Designing a minibinder against a glyoxalase-family protein

This site asks a binder to cover nonpolar side chains scattered among charged groups and exposed backbone, without leaving those polar groups short of partners. The target is a glyoxalase/bleomycin resistance/dioxygenase family protein from Alphaproteobacteria, and the binder is a 64-residue miniprotein that faces it with a β-sheet. All structures and binding changes here are computed by a model, not measured.

Target sequence: MQFERTGIILFTYNYDACVSFYTKILGLPVLFSINEGDTHLTCCDFFGAYLMIETGGPDAQHTKTMAQNPTKLRFNVADVENAAQELESKGIIVQRGVFDWGTIANFTDPDGNMCSLRDQKTFSEQMG

Starting binder: SEKLSEEEAAQVLEKLIDDDFKYYALKYPDGQTIYYFFDKDGNLRYILRIYSDGSGQLFEFEPE

Predicted complex (target, then binder):
């Protein structure tokens, strides 16, 4: 089986907040949007894939547990600390982690979905 | 960003809720809450971070 492209569909409750988070705070480029009737979606460039943000997610008033959402969106960057400070300067709560395999910074989107930064250098070293 | 006492954070929260902003809130396990405020055009204008002790920090955004 040959894939032309892959994607992630993120169903959101706080749609406007999630769109702003991924496109303005994180800066993902918008590929297209549809706002027709009850259909609201924004498709973002996800570096070879797409991240499609849609309405229709469950009510999101608290950060989600692993049981509620065992998926994490990861954004590899050259400098995790610099990117984490940029997020914090915009009001995002960030939790740092340094491990033998690499450096991460955890944060959540407005629906409480887990995201993280990861340093690209040690990721490339893991790939060999 | 602007650091706020508990009293100032409550006043800012009340003011922004009373204005024409649409808002969303997300609660964290450590007792923090983040508020996102949008203007009528859908632009993010403020993030208000409320700490567990009731103090806060206000972040302002310019419309794109």
């Amino acid at each position: 089986m040959q894939f032309e492209r892959t994607g992630i569909i993120l169903f959101t409750y706080n749609y406007d907040a999630c769109v702003s988070f991924y496109t303005k705070i994180l800066g993902l480029p918008v590929l297209f949007s549809i706002n027709e009737g009850d259909t609201h979606l924004t498709c973002c460039d996800f570096f070879g894939a797409y991240l499609m943000i849609e309405t229709g997610g469950p009510d999101a008033q608290h950060t989600k547990t692993m049981a509620q959402n065992p998926t994490k969106l990861r954004f590899n960057v050259a400098d995790v600390e610099n990117a984490a400070q940029e997020l914090e300067s915009k009001g995002i709560i960030v939790q740092r982690g340094v491990f033998d395999w690499g450096t991460i910074a955890n944060f959540t989107d407005p629906d409480g979905n887990m995201c993280s930064l990861r340093d690209q250098k040690t990721f490339s070293e893991q790939m060999g | 960003s602007e650091k706020l006492s508990e009293e100032e954070a409550a006043q800012v929260l009340e003011k922004l809720i009373d204005d024409d902003f649409k808002y969303y809130a997300l609660k964290y396990p450590d007792g923090q809450t983040i508020y996102y405020f949008f203007d009528k055009d859908g632009n993010l204008r403020y993030i208000l971070r409320i700490y567990s002790d009731g103090s806060g920090q206000l972040f302002e955004f310019e419309p794109e």

Each variant mutates the baseline, meaning the best binder so far, and is compared with it.

The first variant is R49K/F59D. Binder R49 rests against target I93, and F59 covers target S89, K90 and G91. The result is a large predicted loss, with no reliable placement of the binder. Aspartate probably makes a poor substitute for a broad nonpolar ring because its charge is costly to bury, although the lysine may also contribute.

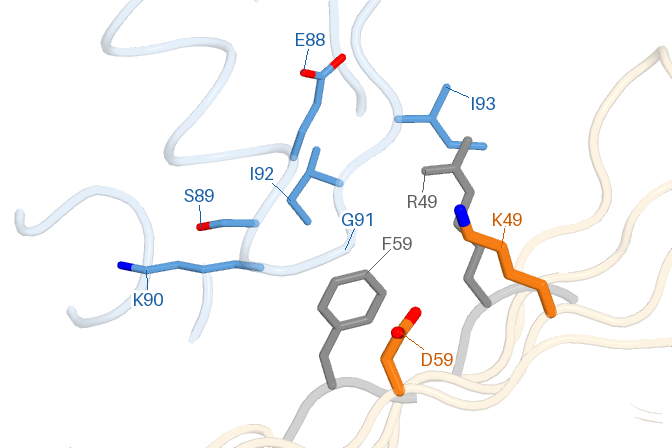
R49K/F59D is shown beside target S89, K90, G91 and I93, with old side chains in gray, new ones in orange and target residues in blue. The close-ups each come from a single predicted structure, whose polar contacts are dashed; the description keeps to bonds found in a majority of the models.

In K27H/F38K, the original K27 makes backbone hydrogen bonds with target Q61 and T63 and touches H62, while F38 lies against target D16, A17 and S20. This pair is computed to be unfavorable. H27 keeps the backbone bonds. K38 forms a salt bridge with target D16 but leaves A17 and S20, and binder K22 and Y24 lose their contacts with D16. The variant seems to give up nonpolar coverage merely to exchange one salt bridge for another.

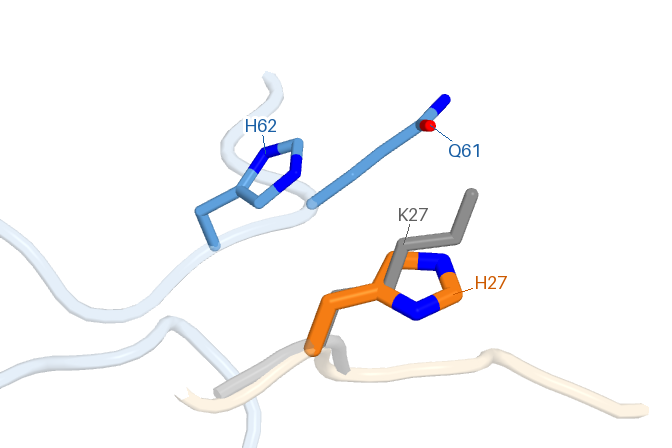
K27H is shown with target Q61 and H62.

K27Q/I47S changes the same backbone-paired lysine along with I47, which only grazes target I25, K90, G91 and I92. The variant is expected to be a much weaker binder, and its bound position is uncertain. Glutamine can in principle make the same backbone bonds, so I47 may matter more than its light contacts suggest, perhaps by supporting the sheet.

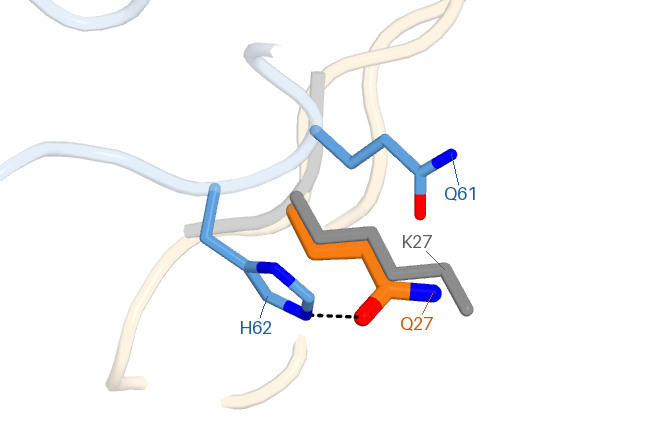
K27Q appears next to target Q61 and H62.

K22A/R49I replaces K22, which forms a salt bridge with target D16, and R49, which lies against target I93. A large loss is predicted, and no dependable complex emerges. Removing the charge pair could be costly, and the shorter, branched isoleucine may not reach where arginine does. The two effects cannot be separated.

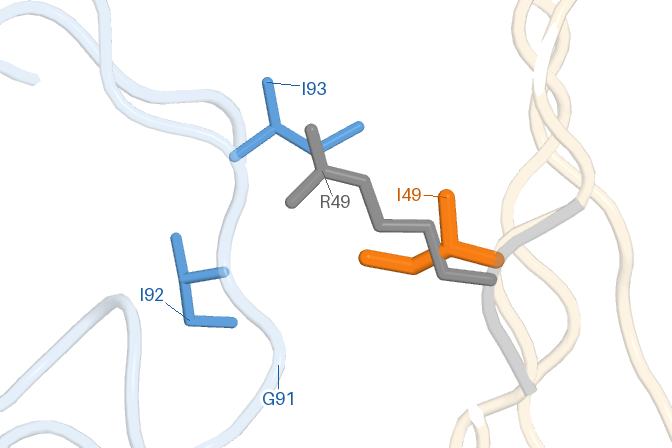
R49I is drawn with target G91, I92 and I93.

I47M/F59L alters two residues facing the same patch: I47 lightly brushes the area around target I92, and F59 spans target S89 to G91. The combination is computed to be strongly unfavorable, leaving the binding geometry unresolved. Both replacements are nonpolar, which suggests that this patch depends on side-chain shape as well as hydrophobicity.

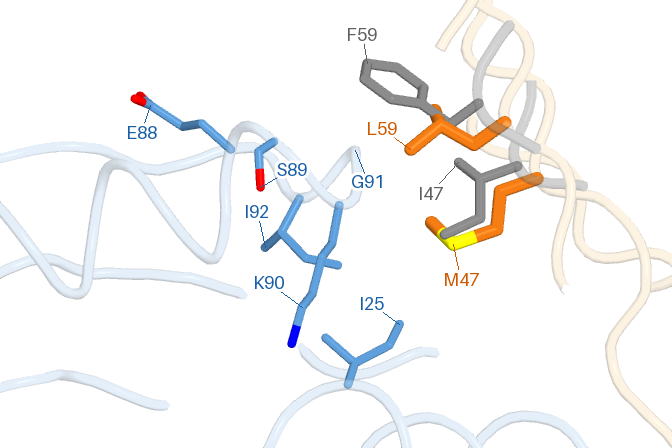
I47M/F59L is shown with target I25 and the stretch from E88 to I92.

L26P/K27S falls in the binder's second strand, where L26 sits among target H62, T63, P110 and G112, and K27 pairs with the backbone of target Q61 and T63. The predicted loss is large, and the new contacts cannot be established. Proline lacks an amide hydrogen and restricts the backbone, so at this position it may distort the pairing strand as well as remove leucine's packing.

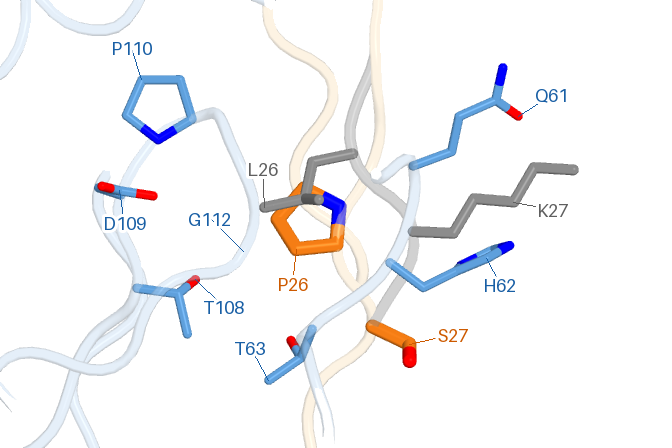
L26P/K27S appears among target Q61, H62, T63, P110 and G112.

In A25P/I34L, the original A25 makes only glancing contact with target A60 and Q61, and I34 touches target I93. This variant gives a predicted gain and becomes the baseline. P25 and L34 keep the same partners, while binder Y24 loses contact with target D16, so the contacts do not explain the gain. Proline might hold the strand in a useful shape, or leucine might fit I93 better.

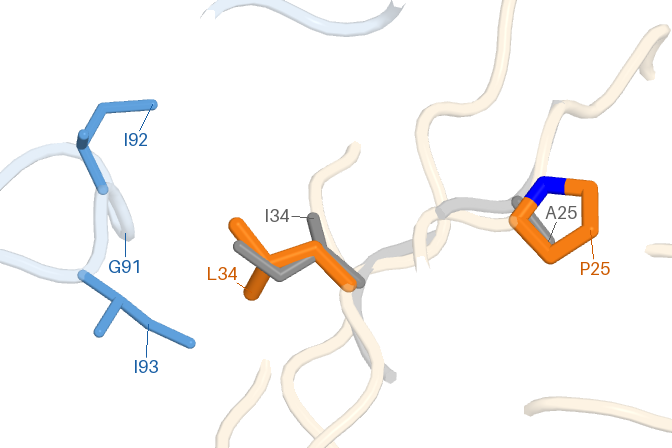
A25P/I34L is shown with target G91, I92 and I93.

Y28N/Q32E changes two residues that touch target I93. Y28 also contacts target T63 and hydrogen-bonds to T108. Much weaker binding is expected, with no well-defined docked arrangement. Asparagine probably cannot span the surface that tyrosine covers, and glutamate would put a charge beside a nonpolar side chain.

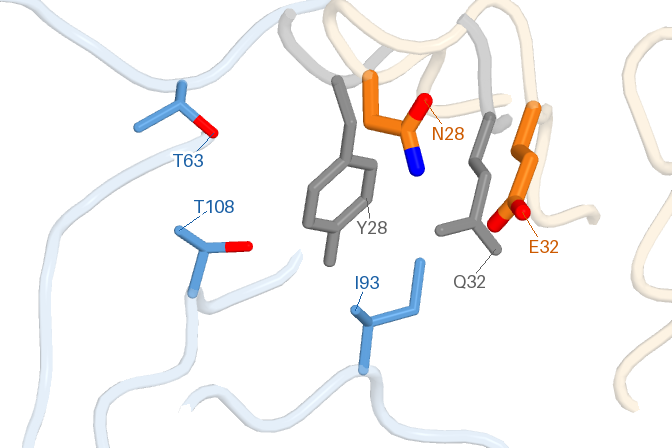
Y28N/Q32E is drawn beside target T63, I93 and T108.

G42K/N43D lies in a binder loop, where G42 has no consistent partner and N43 just reaches target K24. The pair is computed to be favorable and joins A25P/I34L in the baseline. K42 now contacts target D16, binder K22 loses its salt bridge to that residue, and D43 has no persistent contact at this stage. Charge matching is a plausible reason, since the loop gains a positive group near target D16 and a negative one in the vicinity of target K24.

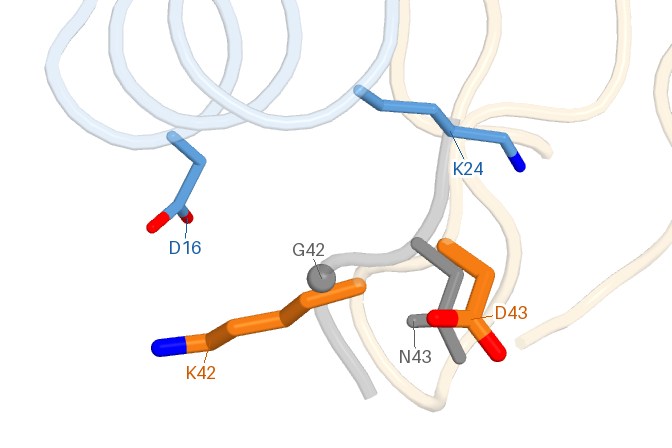
G42K/N43D is shown with target D16 and K24.

R49Y/E62L replaces the arginine against target I93 and a glutamate whose backbone hydrogen-bonds to target K24. The outcome is a large predicted loss, without a trustworthy bound structure. Leucine could still supply that backbone bond, but it removes a negative charge near a lysine, and a rigid ring may fit poorly where arginine can bend.

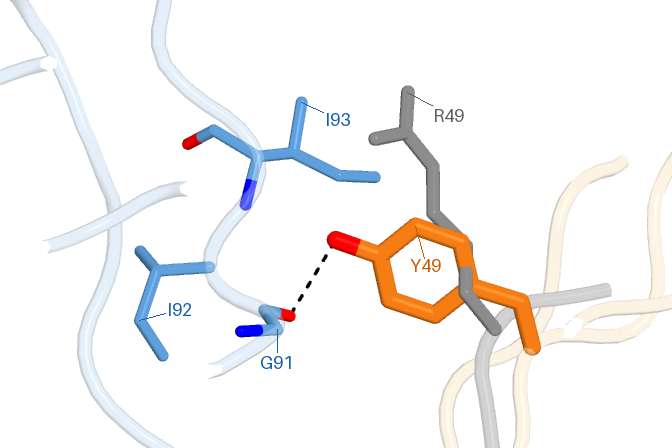
R49Y appears beside target G91, I92 and I93.

In Y28R/R49M, both original residues meet target I93, and Y28 also touches target T63. This variant is computed to be highly unfavorable, and its interface is too uncertain to describe. Arginine at 28 would trade an aromatic face for a flexible charged chain, while methionine at 49 keeps much of the length but loses the polar tip. Either could be responsible.

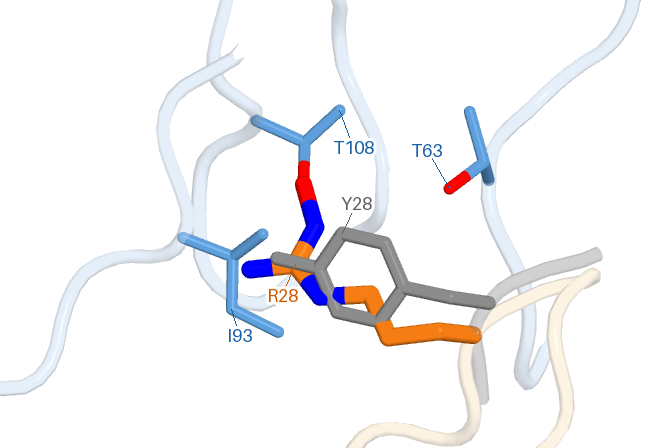
Y28R is shown with target T63, I93 and T108.

L26A/Y28W changes the leucine nestled among target H62, T63, T108, P110 and G112, and the tyrosine against target T63 and I93. It is expected to be a far weaker binder, and the model finds no convincing way to dock it. Alanine likely leaves a gap, while tryptophan may be too bulky for the space that tyrosine occupies.

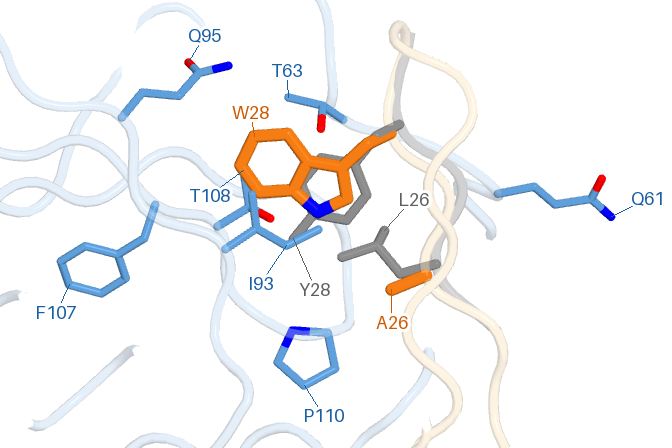
L26A/Y28W is drawn among target T63, I93, T108 and P110.

Y24H/Y36V replaces two binder tyrosines: Y24 lies against target N14 and A17, and Y36 against target P110. A large predicted loss follows. H24 hydrogen-bonds to N14 but no longer touches A17, and V36 makes no lasting contact with the target. Aromatic rings stack well on proline, and the new hydrogen bond apparently cannot repay the packing lost at the two positions.

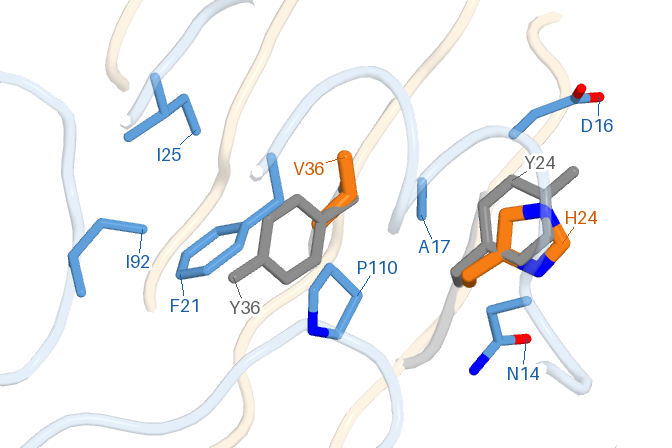
Y24H/Y36V is shown with target N14, A17, I92 and P110.

F38L/E64N changes the ring that covers target D16, A17 and S20, and the terminal glutamate that touches target K24. The predicted gain is large, and both mutations enter the baseline. L38 keeps D16 and A17 but leaves S20, and N64 stays against K24. Elsewhere, binder Y36 gains contact with target I92, and binder F61 with target I25. The smaller leucine may let the sheet settle onto these nonpolar residues, though its effect is not isolated from that of E64N.

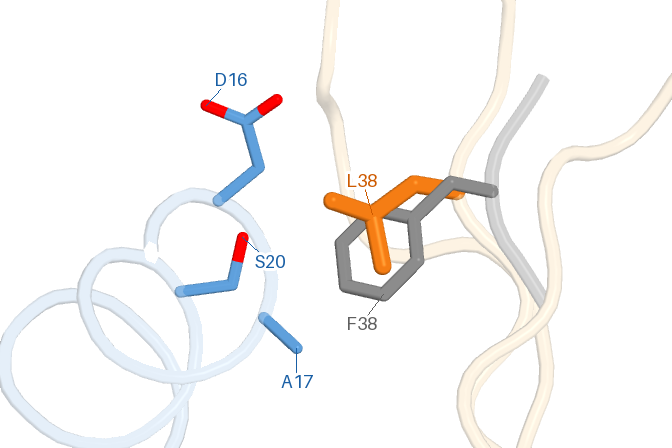
F38L appears with target D16, A17 and S20.

In L26N/N64D, the original leucine contacts target H62, T63, P110 and G112, and N64 touches target K24. The variant is computed to be unfavorable. N26 hydrogen-bonds to target T108 and the backbone of D109, and D64 adds a salt bridge to K24, but the leucine's packing is gone and binder Y28 loses target T63. The new polar bonds must compete with water and probably return less than the nonpolar fit provides.

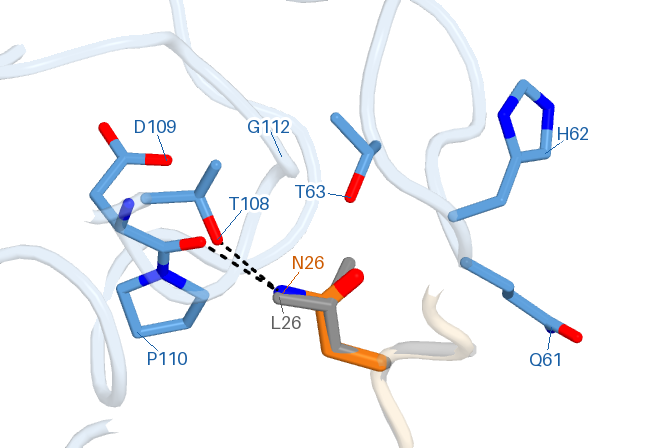
L26N is shown among target H62, T63, T108, D109, P110 and G112.

Y24T/K27P replaces the tyrosine against target N14 and A17, and the lysine whose backbone pairs with target Q61 and T63. Weaker binding is expected. T24 reaches only N14. P27 touches Q61 and H62 and keeps the bond to T63, but loses the one to Q61, consistent with proline having no amide hydrogen to donate. Both missing contacts may contribute.

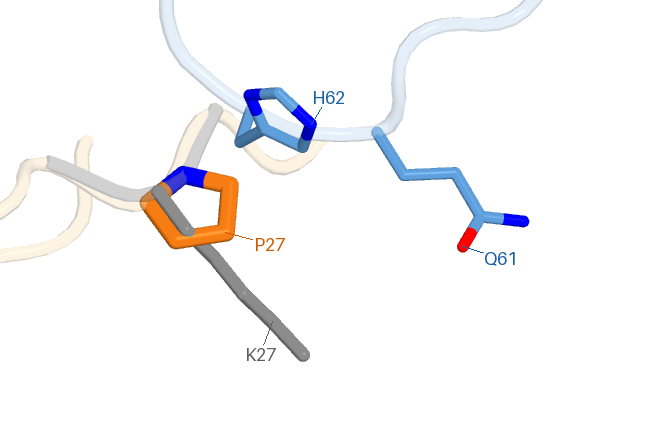
K27P is drawn beside target Q61 and H62.

The best design overall is A25P/I34L/F38L/G42K/N43D/E64N, a large predicted gain over the start. Its interface is modelled with confidence, and in this complex binder K42 and D43 form salt bridges with target D16 and K24, respectively.

Final binder: SEKLSEEEAAQVLEKLIDDDFKYYPLKYPDGQTLYYFLDKDKDLRYILRIYSDGSGQLFEFEPN

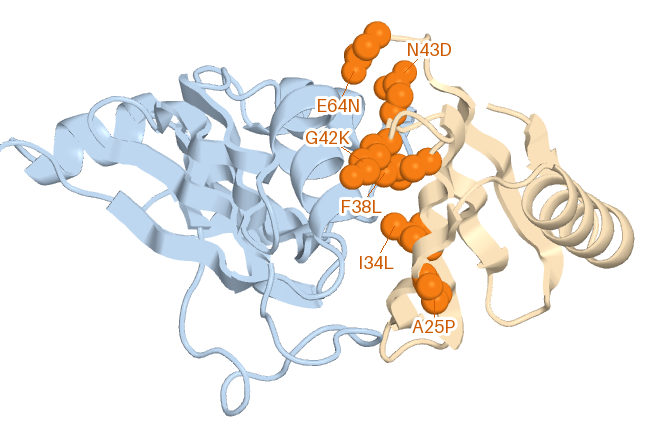
The final complex is shown with the target in pale blue, the binder in pale orange and the side chains that differ from the start as orange spheres.

For this target, the predictions favor a sheet of closely fitted nonpolar and aromatic side chains. Binder L26 fills the space between target H62, T63 and P110, Y28 spans target T63 and I93, Y36 covers target I92 and P110, and Y24 meets target N14 and A17. Binder Q32, L34 and R49 surround target I93, while F59 and F61 cover the area around target K90. At binder position 38, leucine appears better suited than phenylalanine or lysine. The favored polar contacts are backbone pairing at binder position 27, which needs an amide hydrogen, and complementary loop charges at 42 and 43.

The predictions argue against shortening the interface aromatics, exchanging L26 for a small or polar residue, and putting proline at 26 or 27, although it is accommodated at 25. Every variant that replaces I47 or R49 also shows a large predicted loss. Because all mutations come in pairs, these preferences for single positions remain inferences, but together they favor keeping the nonpolar fit intact over trading it for extra hydrogen bonds or salt bridges.